# Side-chain changes in a minibinder against a LiaF-like domain

The target is a cell wall-active antibiotics response LiaF-like C-terminal domain-containing protein from a termite gut metagenome, possibly represented here by a single domain. Its site combines strands rich in glycine, serine and threonine with phenylalanines lying mostly in loops.

Target sequence: MVHSEVTFGAVKQIVVDPIFKGADIKTTFGSTLIDLRRTSLENPETYIDVESTFSSIELFVPNTWMVVSKANADFGGIDDKRFHSGFIEIDNSRKVIIRGKLVFSGLEIKN

The starting design is a 76-residue minibinder with three helices: SNNNAVGLYVGAEGIIEILRRLTGGRLEIEYEVVEDPEETLDNIEEMLEEIYEEYKDDPDIAKAAEIALEIVRKLQ

A model of the two together, with the target as the first chain:
């Protein structure tokens, strides 16, 4: 389980766990970068819980992962900027679900 | 790594970008980010108060500035 919390700062975390079991991200007046490109999914649903205020979050996520956004956003949002070619098969049997709240915050999903 | 100036700058620029979007790109305001988080929050609060007063007749902009002010004040 990944835990990242920062206030007035920046954090960068590269996840190398064999299986990604979820994340709890809390950022206030900050910048958070979480890189998931070296881990894998095992469960049908894996959760990323976000509490972000006056912050920027970047998630680097394999473009084969299905990501579903269920977070509430006030003055901000979640933008999936991953590149998918016609040869990339998304595994829809294993989802990453982003939930929580963003206020004056952006979250970008990149690969 | 944690760096107060980086986080404060990111937060301040995020607020400005949202408010600039709401004003149609016509937002002209100044603020200062310094190493001291308490002083920087004071500067951001002052900036938000100026925006609120200038745009208080626009309900979308006034609400955005008011919400941002509430949060900034709680951090102090």
């Amino acid at each position: 389980m990944v835990h990242s919390e920062v206030t007035f700062g920046a954090v960068k975390q590269i996840v190398v766990d064999p299986i990604f079991k979820g994340a709890d991200i809390k950022t206030t007046f900050g910048s958070t970068l979480i890189d998931l490109r070296r881990t894998s999914l095992e469960n049908p649903e894996t959760y990323i819980d976000v509490e972000s205020t006056f912050s920027s979050i970047e998630l680097f996520v394999p473009n084969t992962w299905m990501v579903v956004s269920k977070a509430n956003a006030d003055f901000g949002g979640i933008d999936d900027k991953r590149f998918h070619s016609g040869f990339i098969e998304i595994d829809n049997s294993r989802k990453v679900i982003i939930r929580g709240k963003l206020v004056f915050s952006g979250l970008e999903i990149k690969n | 790594s944690n760096n107060n100036a980086v986080g404060l700058y990111v937060g301040a620029e995020g607020i400005i970008e949202i408010l600039r979007r709401l004003t149609g790109g016509r937002l002209e305001i100044e603020y200062e980010v310094v190493e001291d988080p308490e002083e920087t929050l004071d500067n951001i609060e002052e900036m938000l108060e100026e925006i609120y007063e200038e745009y208080k007749d626009d309900p979308d902009i006034a609400k955005a500035a008011e919400i941002a002010l509430e949060i900034v004040r709680k951090l102090q």

Every structure and every statement about binding comes from computation rather than measurement. All changes are to the binder, and each variant is built on and compared with the template, the best design up to that point.

## I15E + I71L

With I15E + I71L, the binder may well bind far less avidly, by prediction. In the template, I15 (helix 1) lies against target F54, and I71 (helix 3) against target T53 and F54. The variant has no reliable pose. A charge beside an aromatic ring is plausibly costly, although the reshaped side chain at 71 may also contribute.

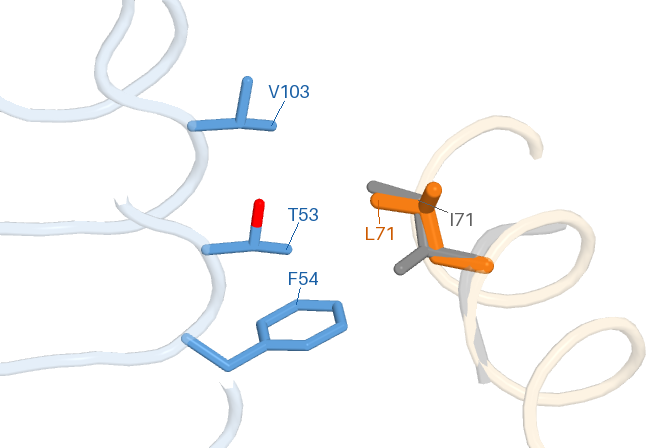
I71L near target T53, F54 and V103, with the variant laid onto the earlier pose; old side chains are gray, new ones orange and target residues blue. These views use one predicted model apiece and draw its polar contacts as dashes; the text follows the consensus of the predictions, so the two can differ.

## V10F + I71V

V10F + I71V is evaluated next, and is predicted to give a much looser binder. V10 in helix 1 rests on target S55 and S56, and the new complex cannot be placed with confidence. Phenylalanine may crowd these serines, or the shorter V71 may leave a gap at target F54.

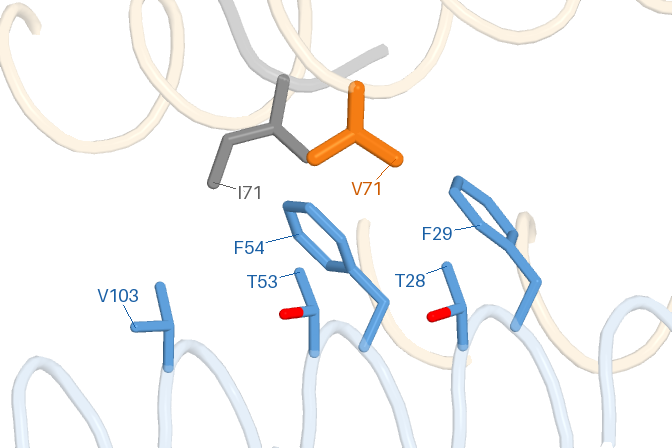
I71V with target T28, F29, T53, F54 and V103.

## I15L + I18V

Assessed with I15L + I18V, the binder is predicted to perform about like the template, which is retained. L15 keeps target F54 and adds F104, while V18, also in helix 1, meets target F75 and F104 as isoleucine did. Both stay aliphatic, which probably preserves the fit against the rings.

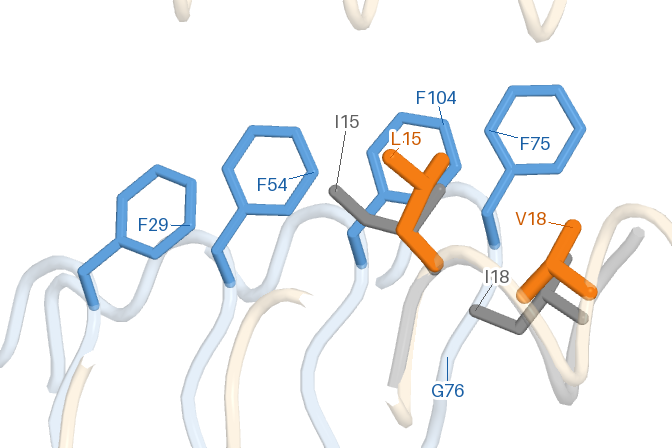
I15L and I18V with target F29, F54, F75, G76 and F104.

## I15T + L75E

For variant I15T + L75E, computed affinity falls far below the template's. L75 in helix 3 originally covers target T28 and F29, and I15 covers target F54. No dependable pose emerges. Both changes put polar groups against aromatic surface, probably sacrificing hydrophobic burial.

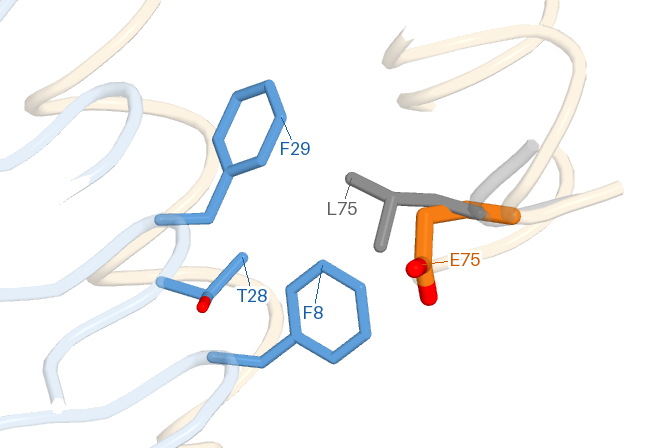
L75E near target F8, T28 and F29, with the variant laid onto the earlier pose.

## I18V + L75V

Assuming the binder acquires I18V + L75V, the complex is expected to be much less stable. Its geometry is uncertain. Since I18V is tolerated alongside I15L, suspicion falls on V75, which may not reach target T28 and F29. However, L15 could have been compensating for V18 earlier.

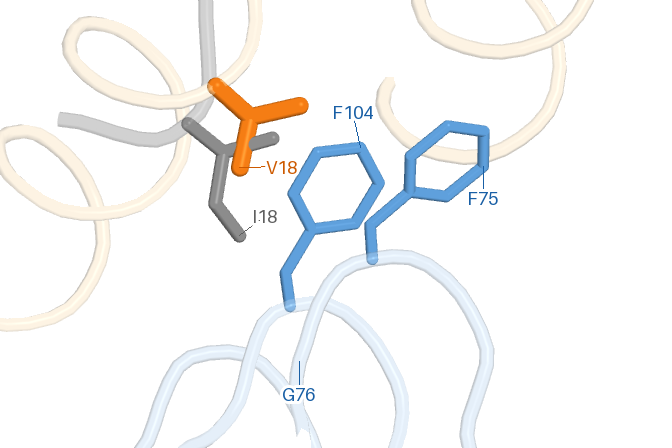
I18V with target F75, G76 and F104.

## I67D

With I67D, the binder may well bind less avidly in the model. I67 in helix 3 lies against target F75 and F104, whereas the aspartate variant finds no convincing pose. Its short side chain would hold a negative charge close to the rings, and aspartate is also a poor helix former.

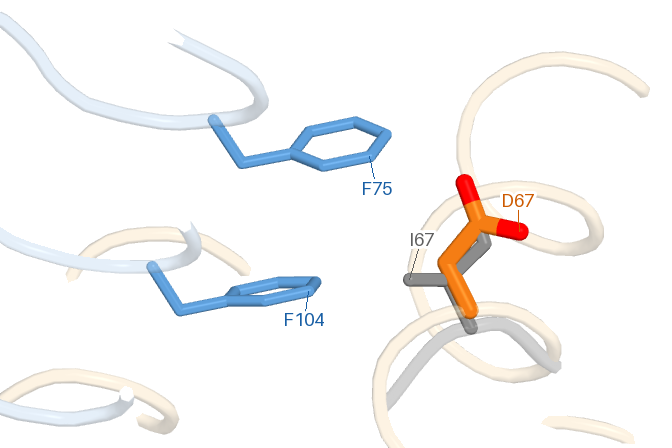
I67D with target F75 and F104.

## I44T

The change under evaluation is I44T, and the result is a looser predicted binder. I44 in helix 2 touches target F29; with threonine, the binding mode is unresolved. Threonine keeps the branching but is smaller and polar, suggesting that this contact needs isoleucine's nonpolar surface.

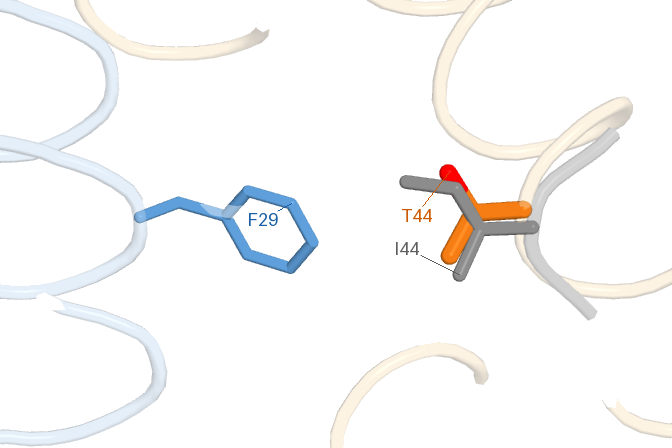
I44T with target F29.

## I67A + L75M

Assessed with I67A + L75M, the binder outperforms the template in the prediction, and both changes are carried forward. A67 still meets target F75 and F104. M75 keeps target T28 and F29 and extends to F8 and F54, while binder L41 loses target F8. Methionine's flexible reach is a plausible source of the gain, though neither change is tested alone.

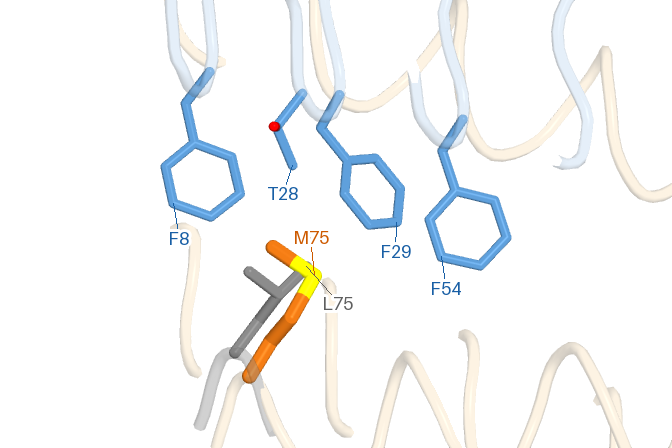
L75M with target F8, T28, F29 and F54.

## N3E + A68G

Variant N3E + A68G has sharply decreased predicted affinity. N3, in the N-terminal loop, only grazes target F8, G9 and A10, while A68 in helix 3 sits against target F54 and F104. No trustworthy pose remains. Glycine removes a packing methyl and tends to loosen helices, but the new charge may also matter.

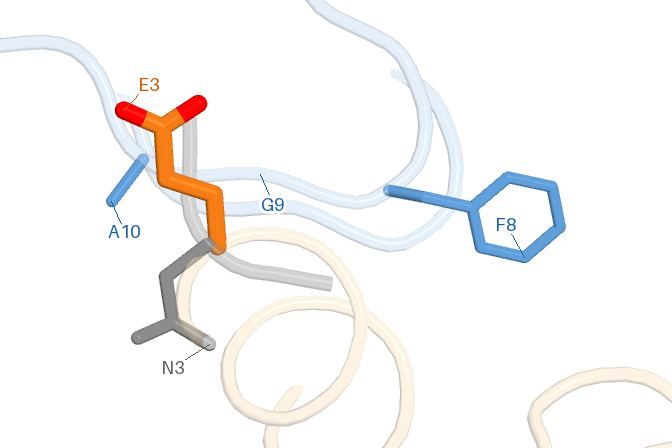
N3E with target F8, G9 and A10.

## N2I + I15H

Should the binder acquire N2I + I15H, the modelled complex becomes far less stable. Loop residue N2 merely brushes target V6 and G9 through V11, whereas I15 now contacts target F54 and F104. The variant's placement is unreliable. A polar, flat histidine may fit poorly between the rings, although N2I cannot be excluded as a cause.

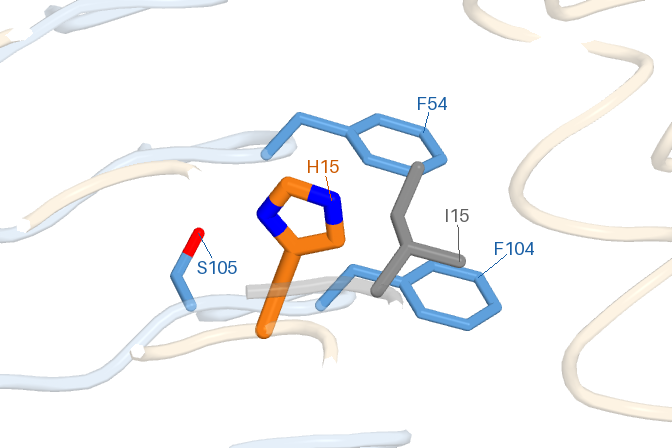
I15H with target F54, F104 and S105.

## I44F

With I44F, the binder may well bind much less avidly, according to the prediction. F44 still touches target F29. Binder N3 gains contact with target G9 and a hydrogen bond to the A10 backbone, and binder L41 regains target F8. These contacts do not explain the loss; the bulkier ring may strain the helical packing.

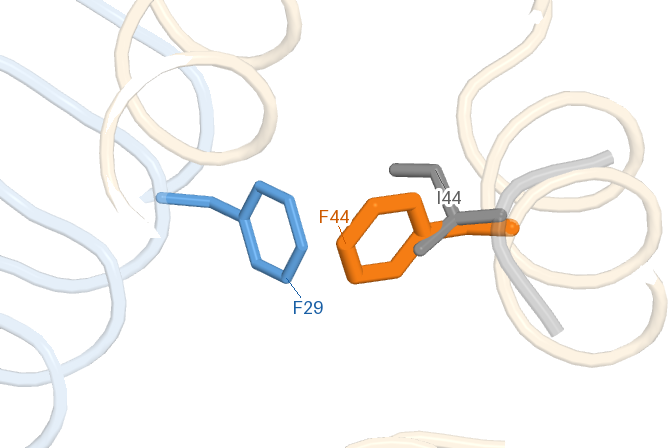
I44F with target F29.

## N4I

N4I is evaluated alone, giving a tighter predicted binder that becomes the template. N4, at the start of helix 1, touches target F8 and shares a backbone hydrogen bond with it. I4 loses that bond but keeps the packing, while binder N3 settles against target G9 and A10 and binder L41 returns to F8. A nonpolar side chain probably suits this ring better than an amide.

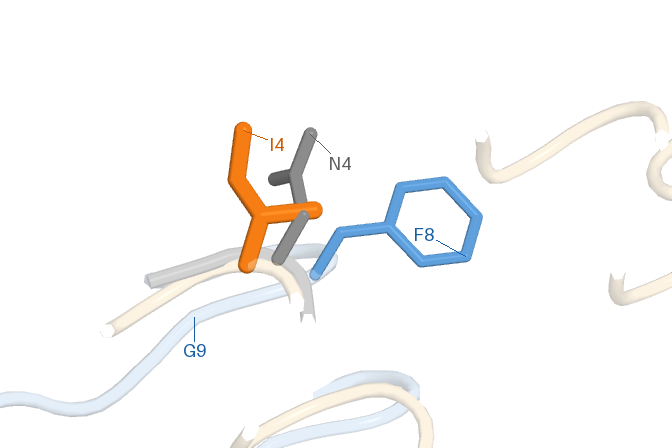
N4I with target F8 and G9.

## I15V

Assessed with I15V, the binder is predicted to underperform the template by a wide margin. I15 contacts target F54 in this template; V15 touches both F54 and F104, but binder M75 loses F54. Since leucine is tolerated in an earlier pair, valine may be too short to fill this space.

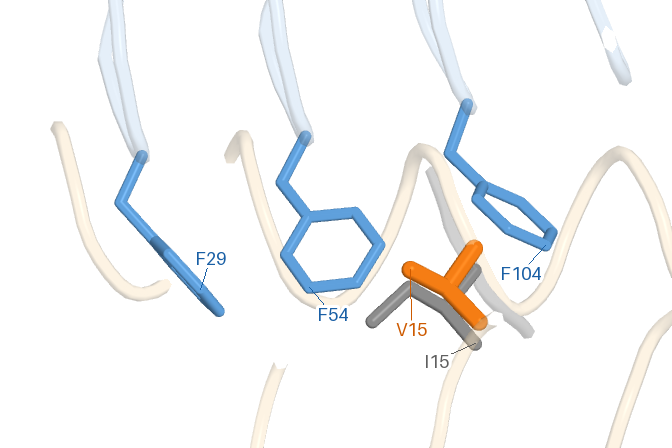
I15V with target F29, F54 and F104.

## G7H + V72I

Variant G7H + V72I shows a large drop in computed affinity. G7 in helix 1 lightly touches target F8, G9, F29 and G30, and V72 in helix 3 abuts target F54. The model settles on no credible pose. Both changes add volume, so crowding at either position is plausible.

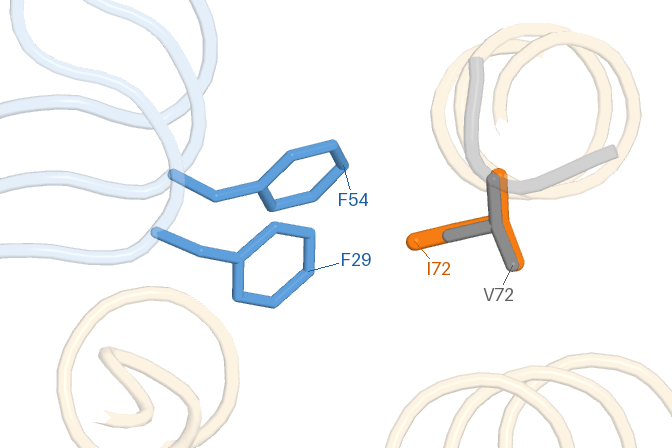
V72I with target F29 and F54.

## I44L + A68S

Assuming the binder takes on I44L + A68S, the complex is predicted to be much less stable. The new contacts cannot be assigned confidently. Leucine alters the shape presented to target F29, and serine places a hydroxyl against target F54 and F104. Either could be responsible.

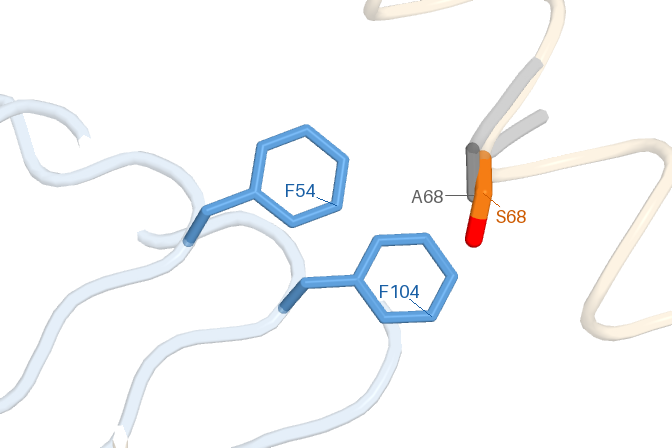
A68S with target F54 and F104.

## E66K + A67K

With E66K + A67K, the binder may well bind about as before in the model, and the template stands. Position 66 in helix 3 has no persistent target contact with either residue. K67 keeps alanine's contacts with target F75 and F104 and forms a salt bridge with target D74, but approaches target K101. Attraction and repulsion may cancel. Unlike aspartate, lysine has a long aliphatic stem to lay against the rings.

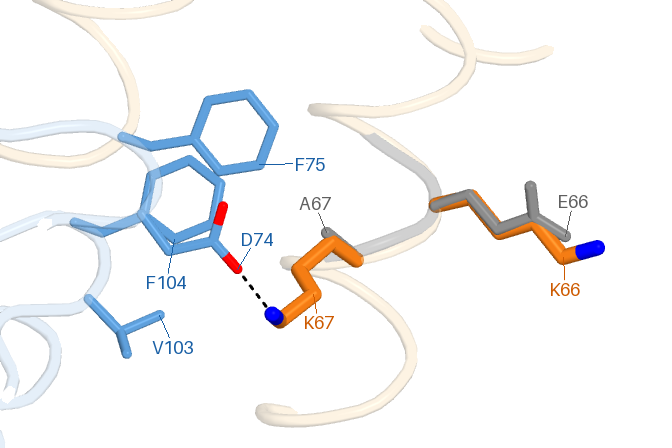
E66K and A67K with target D74, F75, V103 and F104.

## G14M + E54R

Evaluation of G14M + E54R yields a far tighter predicted binder, and both changes are kept. G14 in helix 1 has no lasting target contact, whereas M14 lies against target F104 and S105. Binder position 54 in helix 2 makes no consistent contact before or after. Binder L41 loses target F8, and A67 loses target F104. Methionine plausibly fills open space and steadies the helix, though an indirect contribution from R54 remains possible.

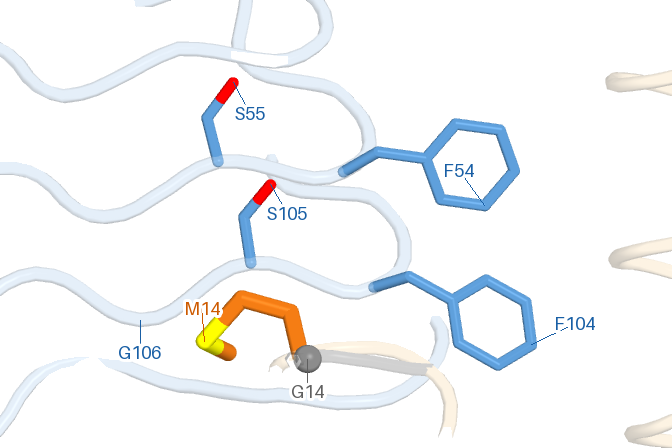
G14M with target F54, S55, F104, S105 and G106.

## The resulting design and the target's preferences

The best design carries N4I + G14M + E54R + I67A + L75M. It is predicted to bind far better than the start, with a confidently modelled interface, although I4 is no longer among its main contacts.

Final sequence: SNNIAVGLYVGAEMIIEILRRLTGGRLEIEYEVVEDPEETLDNIEEMLEEIYERYKDDPDIAKAAEAALEIVRKMQ

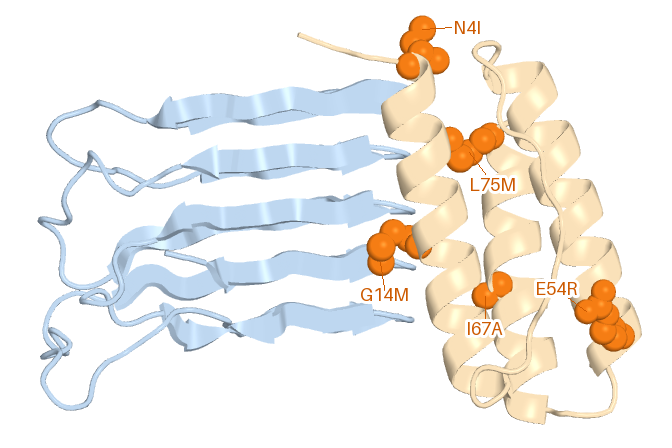
The final complex, with the target pale blue, the binder pale orange and side chains that differ from the start as orange spheres.

The predictions favor closely fitted, nonpolar cover for target F8, F29, F54, F75 and F104. Binder I15, A68, I71 and V72 surround target F54; I18, A64 and A67 meet F75; L41 and I44 meet F29; and L8 and P37 meet F8. Methionine appears useful where reach is needed, at 14 toward target F104 and S105 and at 75 across F8, T28, F29 and F54, although each arrives with a second change.

Elsewhere, the models prefer isoleucine or possibly leucine at binder position 15, isoleucine at 44, and isoleucine over asparagine at 4. Position 67 accepts isoleucine, alanine or lysine. They disfavor valine at 15, threonine or phenylalanine at 44, and aspartate at 67. Paired changes suggest also avoiding polar residues at 15, 68 and 75, shorter side chains at 68, 71 and 75, and added bulk at 7, 10 and 72.